Interviewer: The target is the HPF/RaiA family ribosome-associated protein from Nonlabens: MVHFNYSHLTRSKKLEDFIESSLATIITNDVPVSSVYCFLSRAFDHRDRLKSTLKMQVRLESSDSFVLEKSAGNFKSAYKQMAEELQYMFKKSDPDQALASA

The starting nanobody, numbered sequentially, is: EVQLVESGGGLVQPGRSLTLSCAASGFTIDGILMGWYRQAPGKQRELVAAIEDEIKYYADSVKGRFTISRDNAKNSIYLQMNSLRPEDTALYYCAANIGGDVGWDYWGQGTQVTVSS

The two are predicted to dock like this:
């Protein structure tokens, strides 16, 4: 179950469907997730450039939770960065590939 | 080659409306963050409105008066400007964030909007 909050932004069903579909492929039954909250905001950075921030709060059925936050030029790019980190966190990576990266 | 071409600027009286268009070529605008900036004489360029899919942003100075929209079939974005004021007088630019880093990768040449009695 994924919940979305837009800070002074209009809602995007297209982005929500994209994120939900992506999360469904990333979140496995090995680590049961009870809820996910996505917070979307836009603000200017110190150079007056528009920065898009996606904050994701993940609550596990064990009552543990964690928060990830990614910023980029747009929300799709911010989510792609977040998805890469989530994939690393939730997948049982091939031990041989993980050692090769070290 | 990426190009952004603005059109629809002109001289209008206060209180009137104007629609700006930005036609994109060299990329498909679907899913791309695009925006309208303006620069008045002697002032810094400022963001007026932005659109990413259905997510829209407006500067406080134009909120309720301006509407950004997108037409994927025409590969174009628009800025509907209602209740125009003399302080809206500026050169209006279209911009695109294609690469996904903070900032804008491409800019148009601009279209002049002049609001005067």
């Amino acid at each position: 179950m994924v919940h979305f909050n837009y800070s002074h932004l209009t809602r995007s069903k297209k982005l929500e469907d994209f994120i939900e579909s992506s999360l469904a492929t990333i979140i496995t039954n090995d680590v049961p997730v009870s809820s996910v909250y996505c917070f979307l905001s836009r603000a200017f950075d110190h150079r007056d450039r528009l920065k898009s921030t996606l904050k994701m709060q993940v609550r596990l059925e064990s009552s543990d939770s964690f928060v990830l936050e990614k910023s980029a030029g747009n929300f799709k790019s911010a989510y792609k960065q977040m998805a890469e980190e989530l994939q690393y966190m939730f997948k049982k990576s091939d031990p041989d590939q993980a050692l090769a990266s070290a | 080659e990426v190009q952004l071409v603005e059109s629809g600027g002109g001289l209008v009286q206060p209180g009137r409306s104007l629609t700006l268009s930005c036609a994109a070529s060299g990329f498909t605008i679907d899913g791309i963050l695009m925006g309208w900036y303006r620069q008045a004489p002697g002032k810094q360029r400022e963001l007026v409105a932005a659109i990413e899919d259905e997510i829209k942003y407006y500067a406080d100075s134009v909120k309720g008066r301006f509407t950004i929209s997108r037409d994927n079939a025409k590969n174009s974005i628009y800025l509907q400007m209602n209740s125009l004021r003399p302080e809206d007088t500026a050169l209006y630019y279209c911009a695109a964030n294609i690469g996904g880093d903070v900032g804008w990768d491409y800019w148009g040449q601009g279209t002049q909007v002049t609001v005067s009695s």

Designer: Every structure and binding outcome here is predicted, not measured.

Interviewer: What happens with the binder mutations aspartate 30 to methionine, leucine 33 to tryptophan and alanine 50 to leucine?

Designer: Predicted binding is far weaker, with no reliable pose. In CDR1, Met30 cannot keep aspartate's salt bridge to target Lys14. The other mutations add bulk near target Arg42, Asn74 and Leu50, possibly crowding them.

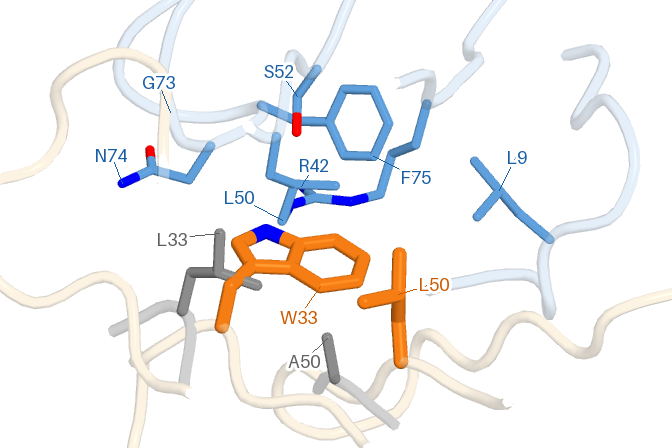
Leucine 33 to tryptophan and alanine 50 to leucine (old gray, new orange) beside target Arg42, Leu50 and Asn74 (blue). Here and below, any dashes link polar atoms that lie close in one sampled model; only those that persist from model to model count as bonds in the text.

Interviewer: And aspartate 53 to lysine, glutamate 54 to alanine and glycine 100 to tyrosine?

Designer: They are predicted to weaken binding greatly, leaving the pose uncertain. In CDR2, Asp53 pairs with target Lys14, which lysine might repel, and alanine cannot keep Glu54's side-chain hydrogen bond to target Ser12.

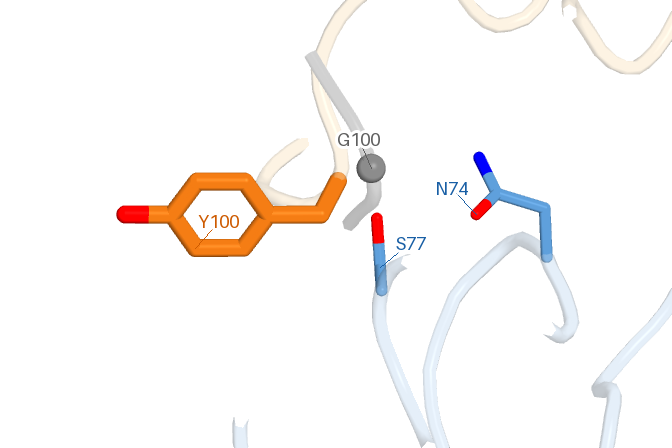
Glycine 100 to tyrosine, overlaid on the parent pose, near target Asn74 and Ser77.

Interviewer: What about aspartate 30 to serine, lysine 56 to alanine and aspartate 101 to glycine?

Designer: Predicted binding is weaker. Ser30 replaces the salt bridge to target Lys14 with a hydrogen bond, a plausible cost. Ala56 keeps the backbone hydrogen bond to target Thr10, and position 101 still only grazes target Gly73.

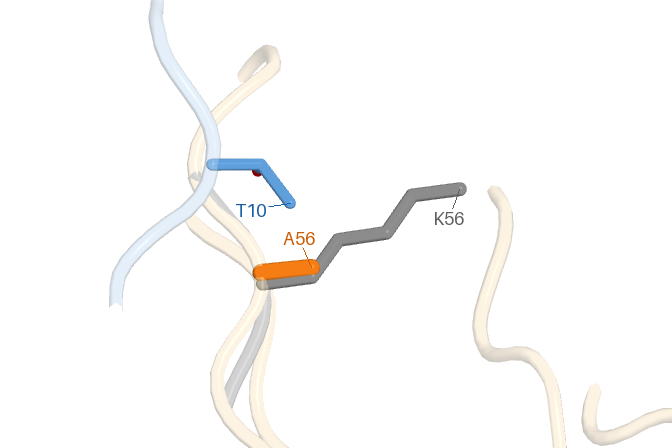
Lysine 56 to alanine beside target Thr10.

Interviewer: Leucine 33 to valine?

Designer: Predicted binding is about the same, so the parent sequence stays. Valine still meets target Arg42 and Asn74 and adds Leu50. Other changes may cancel: binder Gly103 gains a backbone hydrogen bond, while Glu52 and Asn97 each lose a hydrogen bond.

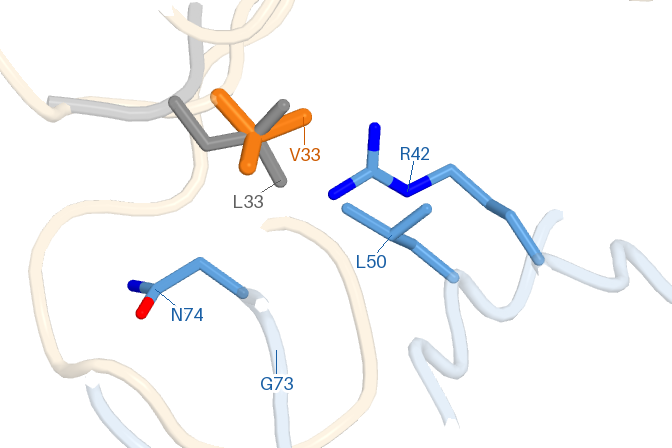
Leucine 33 to valine among target Arg42, Leu50 and Asn74.

Interviewer: Isoleucine 55 to valine, lysine 56 to alanine and valine 102 to tyrosine?

Designer: These are predicted to strengthen binding, and this mutant becomes the parent sequence. Val55 keeps isoleucine's contacts, and Ala56 now rests against target Thr10, bonding backbone to backbone. In CDR3, the larger Tyr102 reaches target Lys51 as well as Arg49 and Ala72. No single mutation can take the credit.

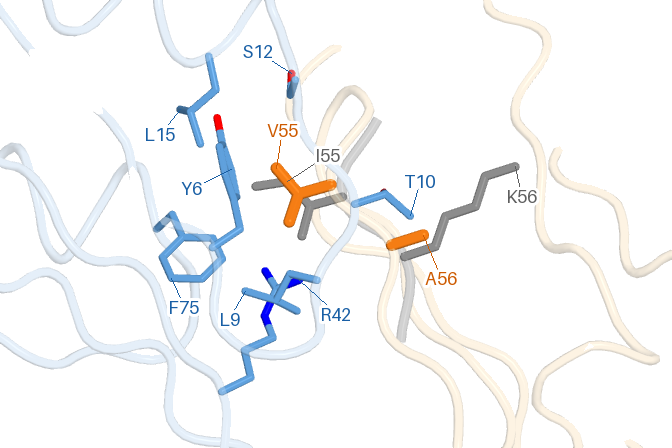
Isoleucine 55 to valine and lysine 56 to alanine near target Leu9, Thr10 and Phe75.

Interviewer: How does glutamate 54 to serine fare?

Designer: Predicted binding is much weaker, and no convincing pose emerges. Glu54 hydrogen-bonds to target Ser12 and the backbone of Lys13 and Lys14. A carboxylate suits such backbone amides, and serine probably lacks the reach and charge.

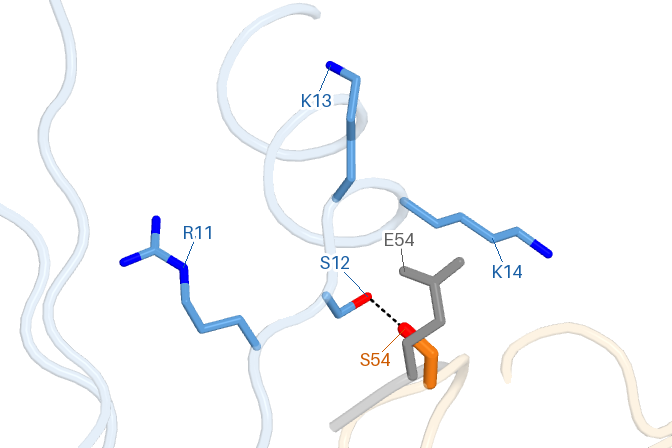
Glutamate 54 to serine beside target Ser12, Lys13 and Lys14.

Interviewer: Leucine 33 to phenylalanine, glycine 100 to arginine and tyrosine 102 to valine?

Designer: Together they are predicted to weaken binding sharply, with no dependable pose. Valine gives up the ring that reaches target Lys51. Arginine may disturb Gly100's backbone bond to target Gly73, and phenylalanine may crowd target Asn74.

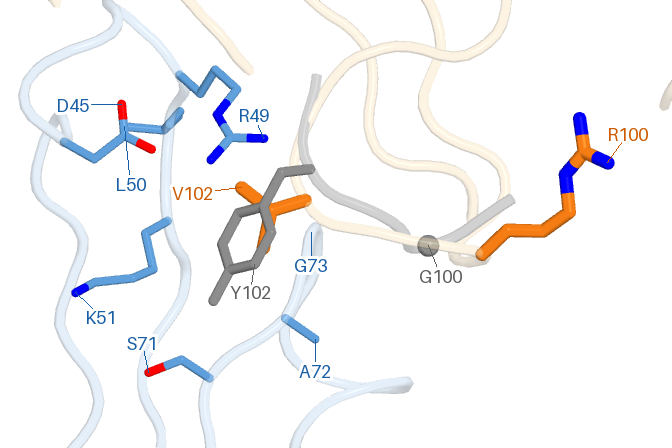
Tyrosine 102 to valine and glycine 100 to arginine near target Lys51 and Gly73.

Interviewer: Alanine 56 to leucine, asparagine 97 to tyrosine and aspartate 101 to threonine?

Designer: Predicted binding is far weaker, and the placement is unclear. Asn97 hydrogen-bonds to target Asn74 and Ala56 lies against target Thr10, so these replacements may fit poorly.

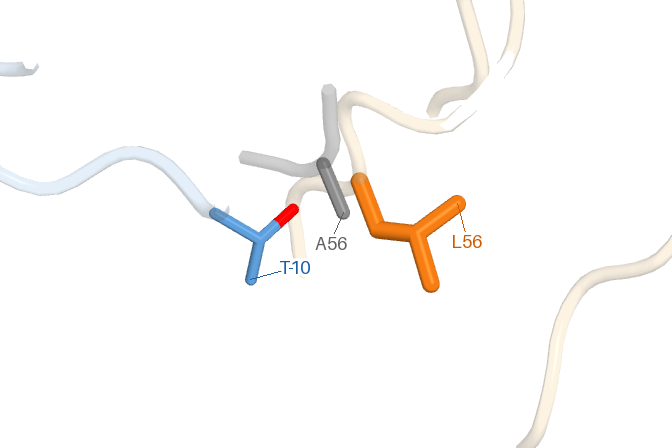
Alanine 56 to leucine beside target Thr10.

Interviewer: What about tyrosine 102 to serine?

Designer: That alone is predicted to weaken binding greatly, leaving no trustworthy pose. Tyrosine's ring lies against target Arg49, Lys51 and Ala72. Long basic side chains offer good surfaces for a ring, and small, polar serine probably covers too little.

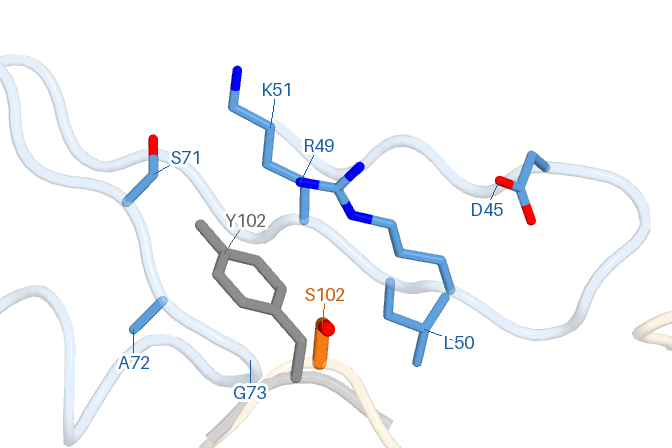
Tyrosine 102 to serine near target Arg49, Lys51 and Ala72.

Interviewer: Leucine 33 to phenylalanine, aspartate 53 to glycine and tyrosine 102 to aspartate?

Designer: Predicted binding is much weaker, without a settled pose. Glycine cannot form Asp53's salt bridges to target Lys14 and Lys76. Asp102 might complement target Arg49 and Lys51 in charge, but it sacrifices the ring.

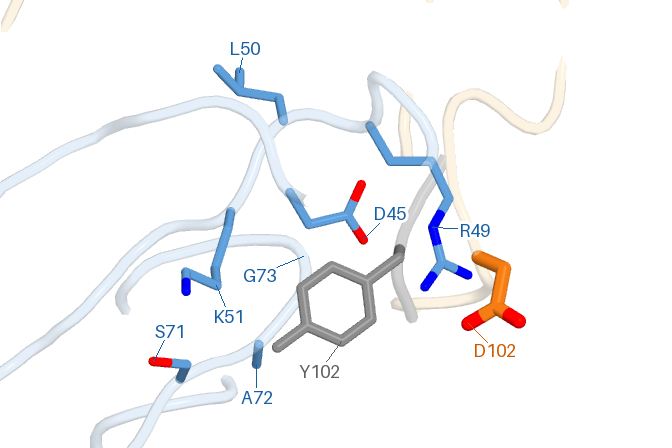
Tyrosine 102 to aspartate, overlaid on the parent pose, near target Arg49 and Lys51.

Interviewer: Leucine 33 to threonine, aspartate 101 to proline and tyrosine 102 to arginine?

Designer: This mutant's predicted binding is far weaker, and it cannot be placed reliably. Arg102 would put positive charge beside target Arg49 and Lys51, while proline may distort CDR3.

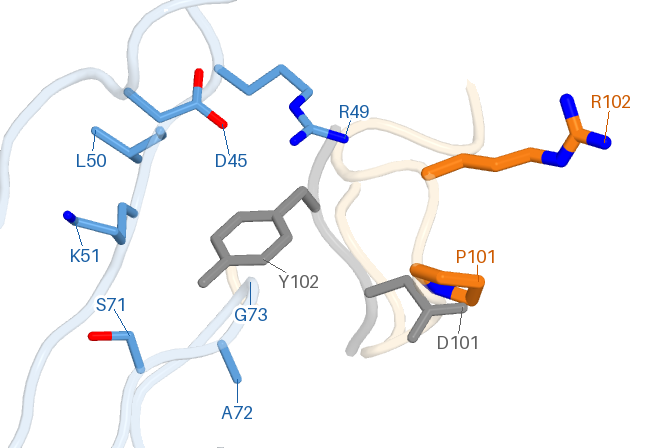
Tyrosine 102 to arginine and aspartate 101 to proline, overlaid on the parent pose, near target Arg49 and Lys51.

Interviewer: Glutamate 52 to leucine, aspartate 53 to glutamate and glutamate 54 to tyrosine?

Designer: They are predicted to weaken binding severely, with no clear pose. Glu52 forms a salt bridge with target Arg42 and hydrogen-bonds to the backbone of Phe75 and Lys76. Leucine can do neither, and Glu54's carboxylate disappears too.

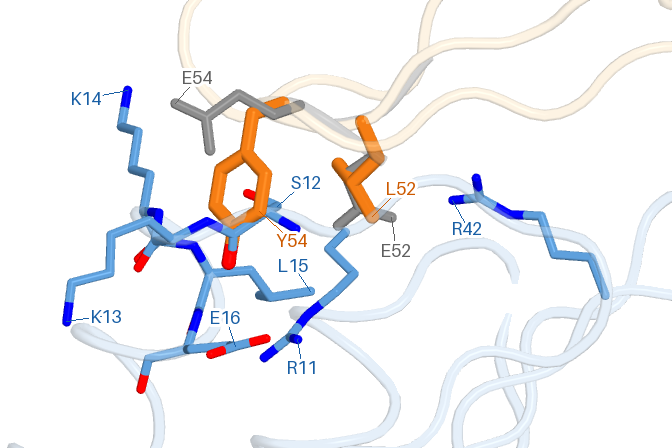
Glutamate 52 to leucine and glutamate 54 to tyrosine, overlaid on the parent pose, near target Ser12 and Arg42.

Interviewer: Glutamate 52 to arginine, aspartate 101 to proline and tyrosine 102 to phenylalanine?

Designer: Predicted binding is much weaker and the pose is unresolved. Arg52 would face target Arg42, probably turning attraction into repulsion. With proline also present, this cannot tell us whether Tyr102 needs its hydroxyl.

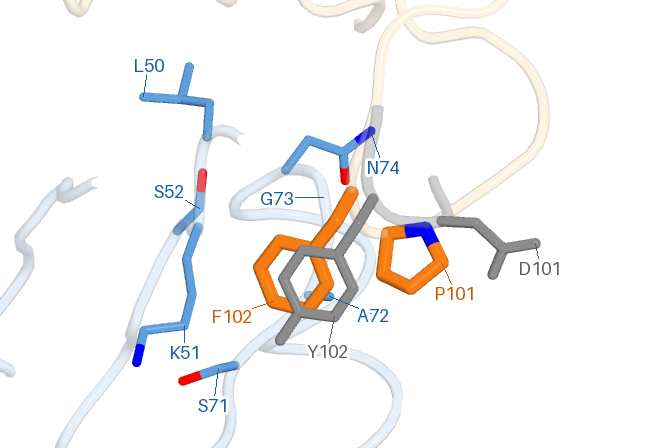
Tyrosine 102 to phenylalanine and aspartate 101 to proline, overlaid on the parent pose, near target Lys51 and Ala72.

Interviewer: And valine 55 to alanine?

Designer: Predicted binding is far stronger, making this the parent sequence. Val55 sits against target Tyr6, Leu9, Ser12 and Phe75, whereas alanine only brushes Thr10, Arg11, Ser12 and Arg42. Binder Asp53 also loses its salt bridge to target Lys14. The contacts don't explain the gain, though a smaller side chain may let CDR2 settle more easily.

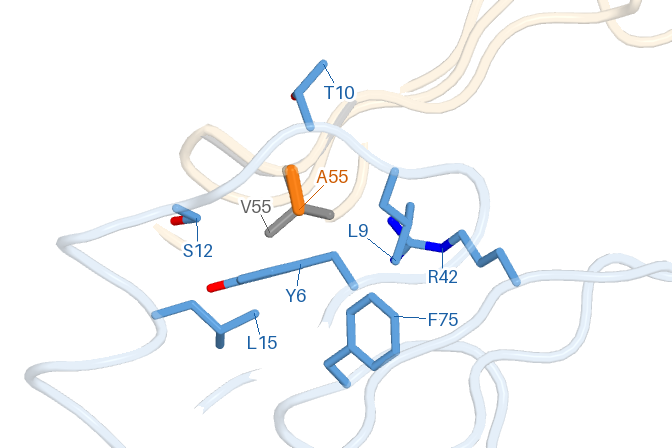
Valine 55 to alanine among target Tyr6, Leu9, Ser12 and Phe75.

Interviewer: Aspartate 30 to serine, glycine 99 to tyrosine and tyrosine 102 to serine?

Designer: The combination is predicted to weaken binding greatly. Ser30 loses the salt bridge to target Lys14, and Tyr99 finds no lasting partner. Ser102 hydrogen-bonds to target Arg49 and the Leu50 backbone, which apparently cannot offset the lost ring and salt bridge.

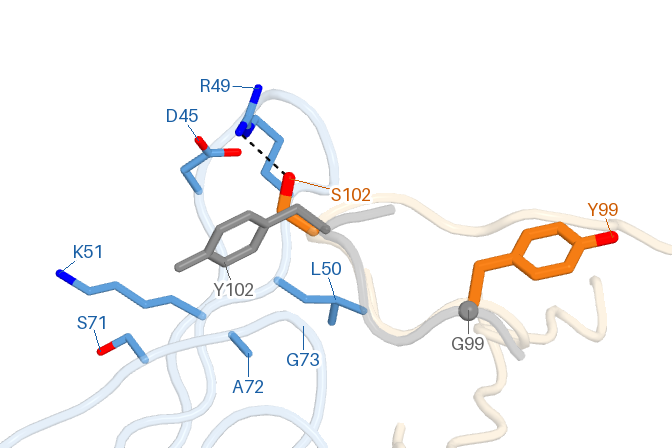
Tyrosine 102 to serine and glycine 99 to tyrosine, with target Arg49, Leu50 and Lys51.

Interviewer: Alanine 50 to leucine, glutamate 54 to arginine and alanine 56 to tyrosine?

Designer: Predicted binding is far weaker, with no credible pose. Arginine's side chain cannot accept Glu54's hydrogen bonds from the target backbone at Lys13 and Lys14. The other mutations may crowd target Leu50 and Thr10.

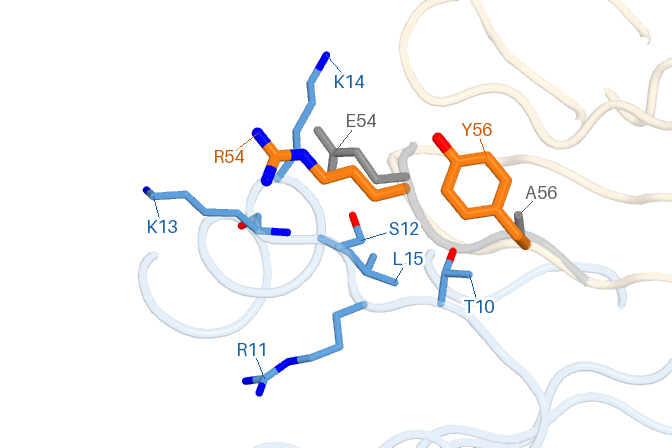
Glutamate 54 to arginine and alanine 56 to tyrosine, overlaid on the parent pose, near target Thr10 and Lys14.

Interviewer: Which design is best overall?

Designer: The one carrying isoleucine 55 to alanine, lysine 56 to alanine and valine 102 to tyrosine. Its interface is confidently modelled, and predicted binding is far stronger than at the start: EVQLVESGGGLVQPGRSLTLSCAASGFTIDGILMGWYRQAPGKQRELVAAIEDEAAYYADSVKGRFTISRDNAKNSIYLQMNSLRPEDTALYYCAANIGGDYGWDYWGQGTQVTVSS

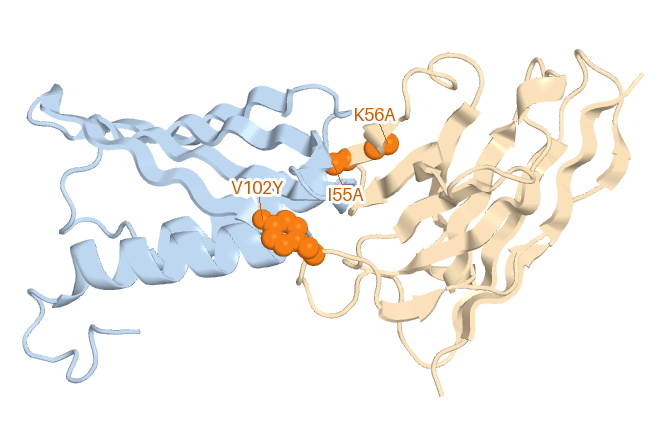
The final complex, target pale blue and binder pale orange, with side chains changed from the start as orange spheres.

Interviewer: What does this target want from a binder?

Designer: The predictions favor acidic residues facing its basic surface: binder Asp30, Glu52 and Asp53 pair with target Lys14, Arg42 and Lys76, respectively. Single mutations give the clearest support to glutamate at 54 for bonding to the target backbone, tyrosine at 102 against target Arg49 and Lys51, and a small alanine at 55.

Binder Ala56, Asn97 and Gly100 supply hydrogen bonds, though none is tested alone, and position 33 accepts leucine or valine. The predictions disfavor serine at 54 or 102. Less certainly, because the mutations come in groups, they also disfavor removing or reversing the paired acidic charges, proline at 101, and added bulk at 33, 50, 97 or 100.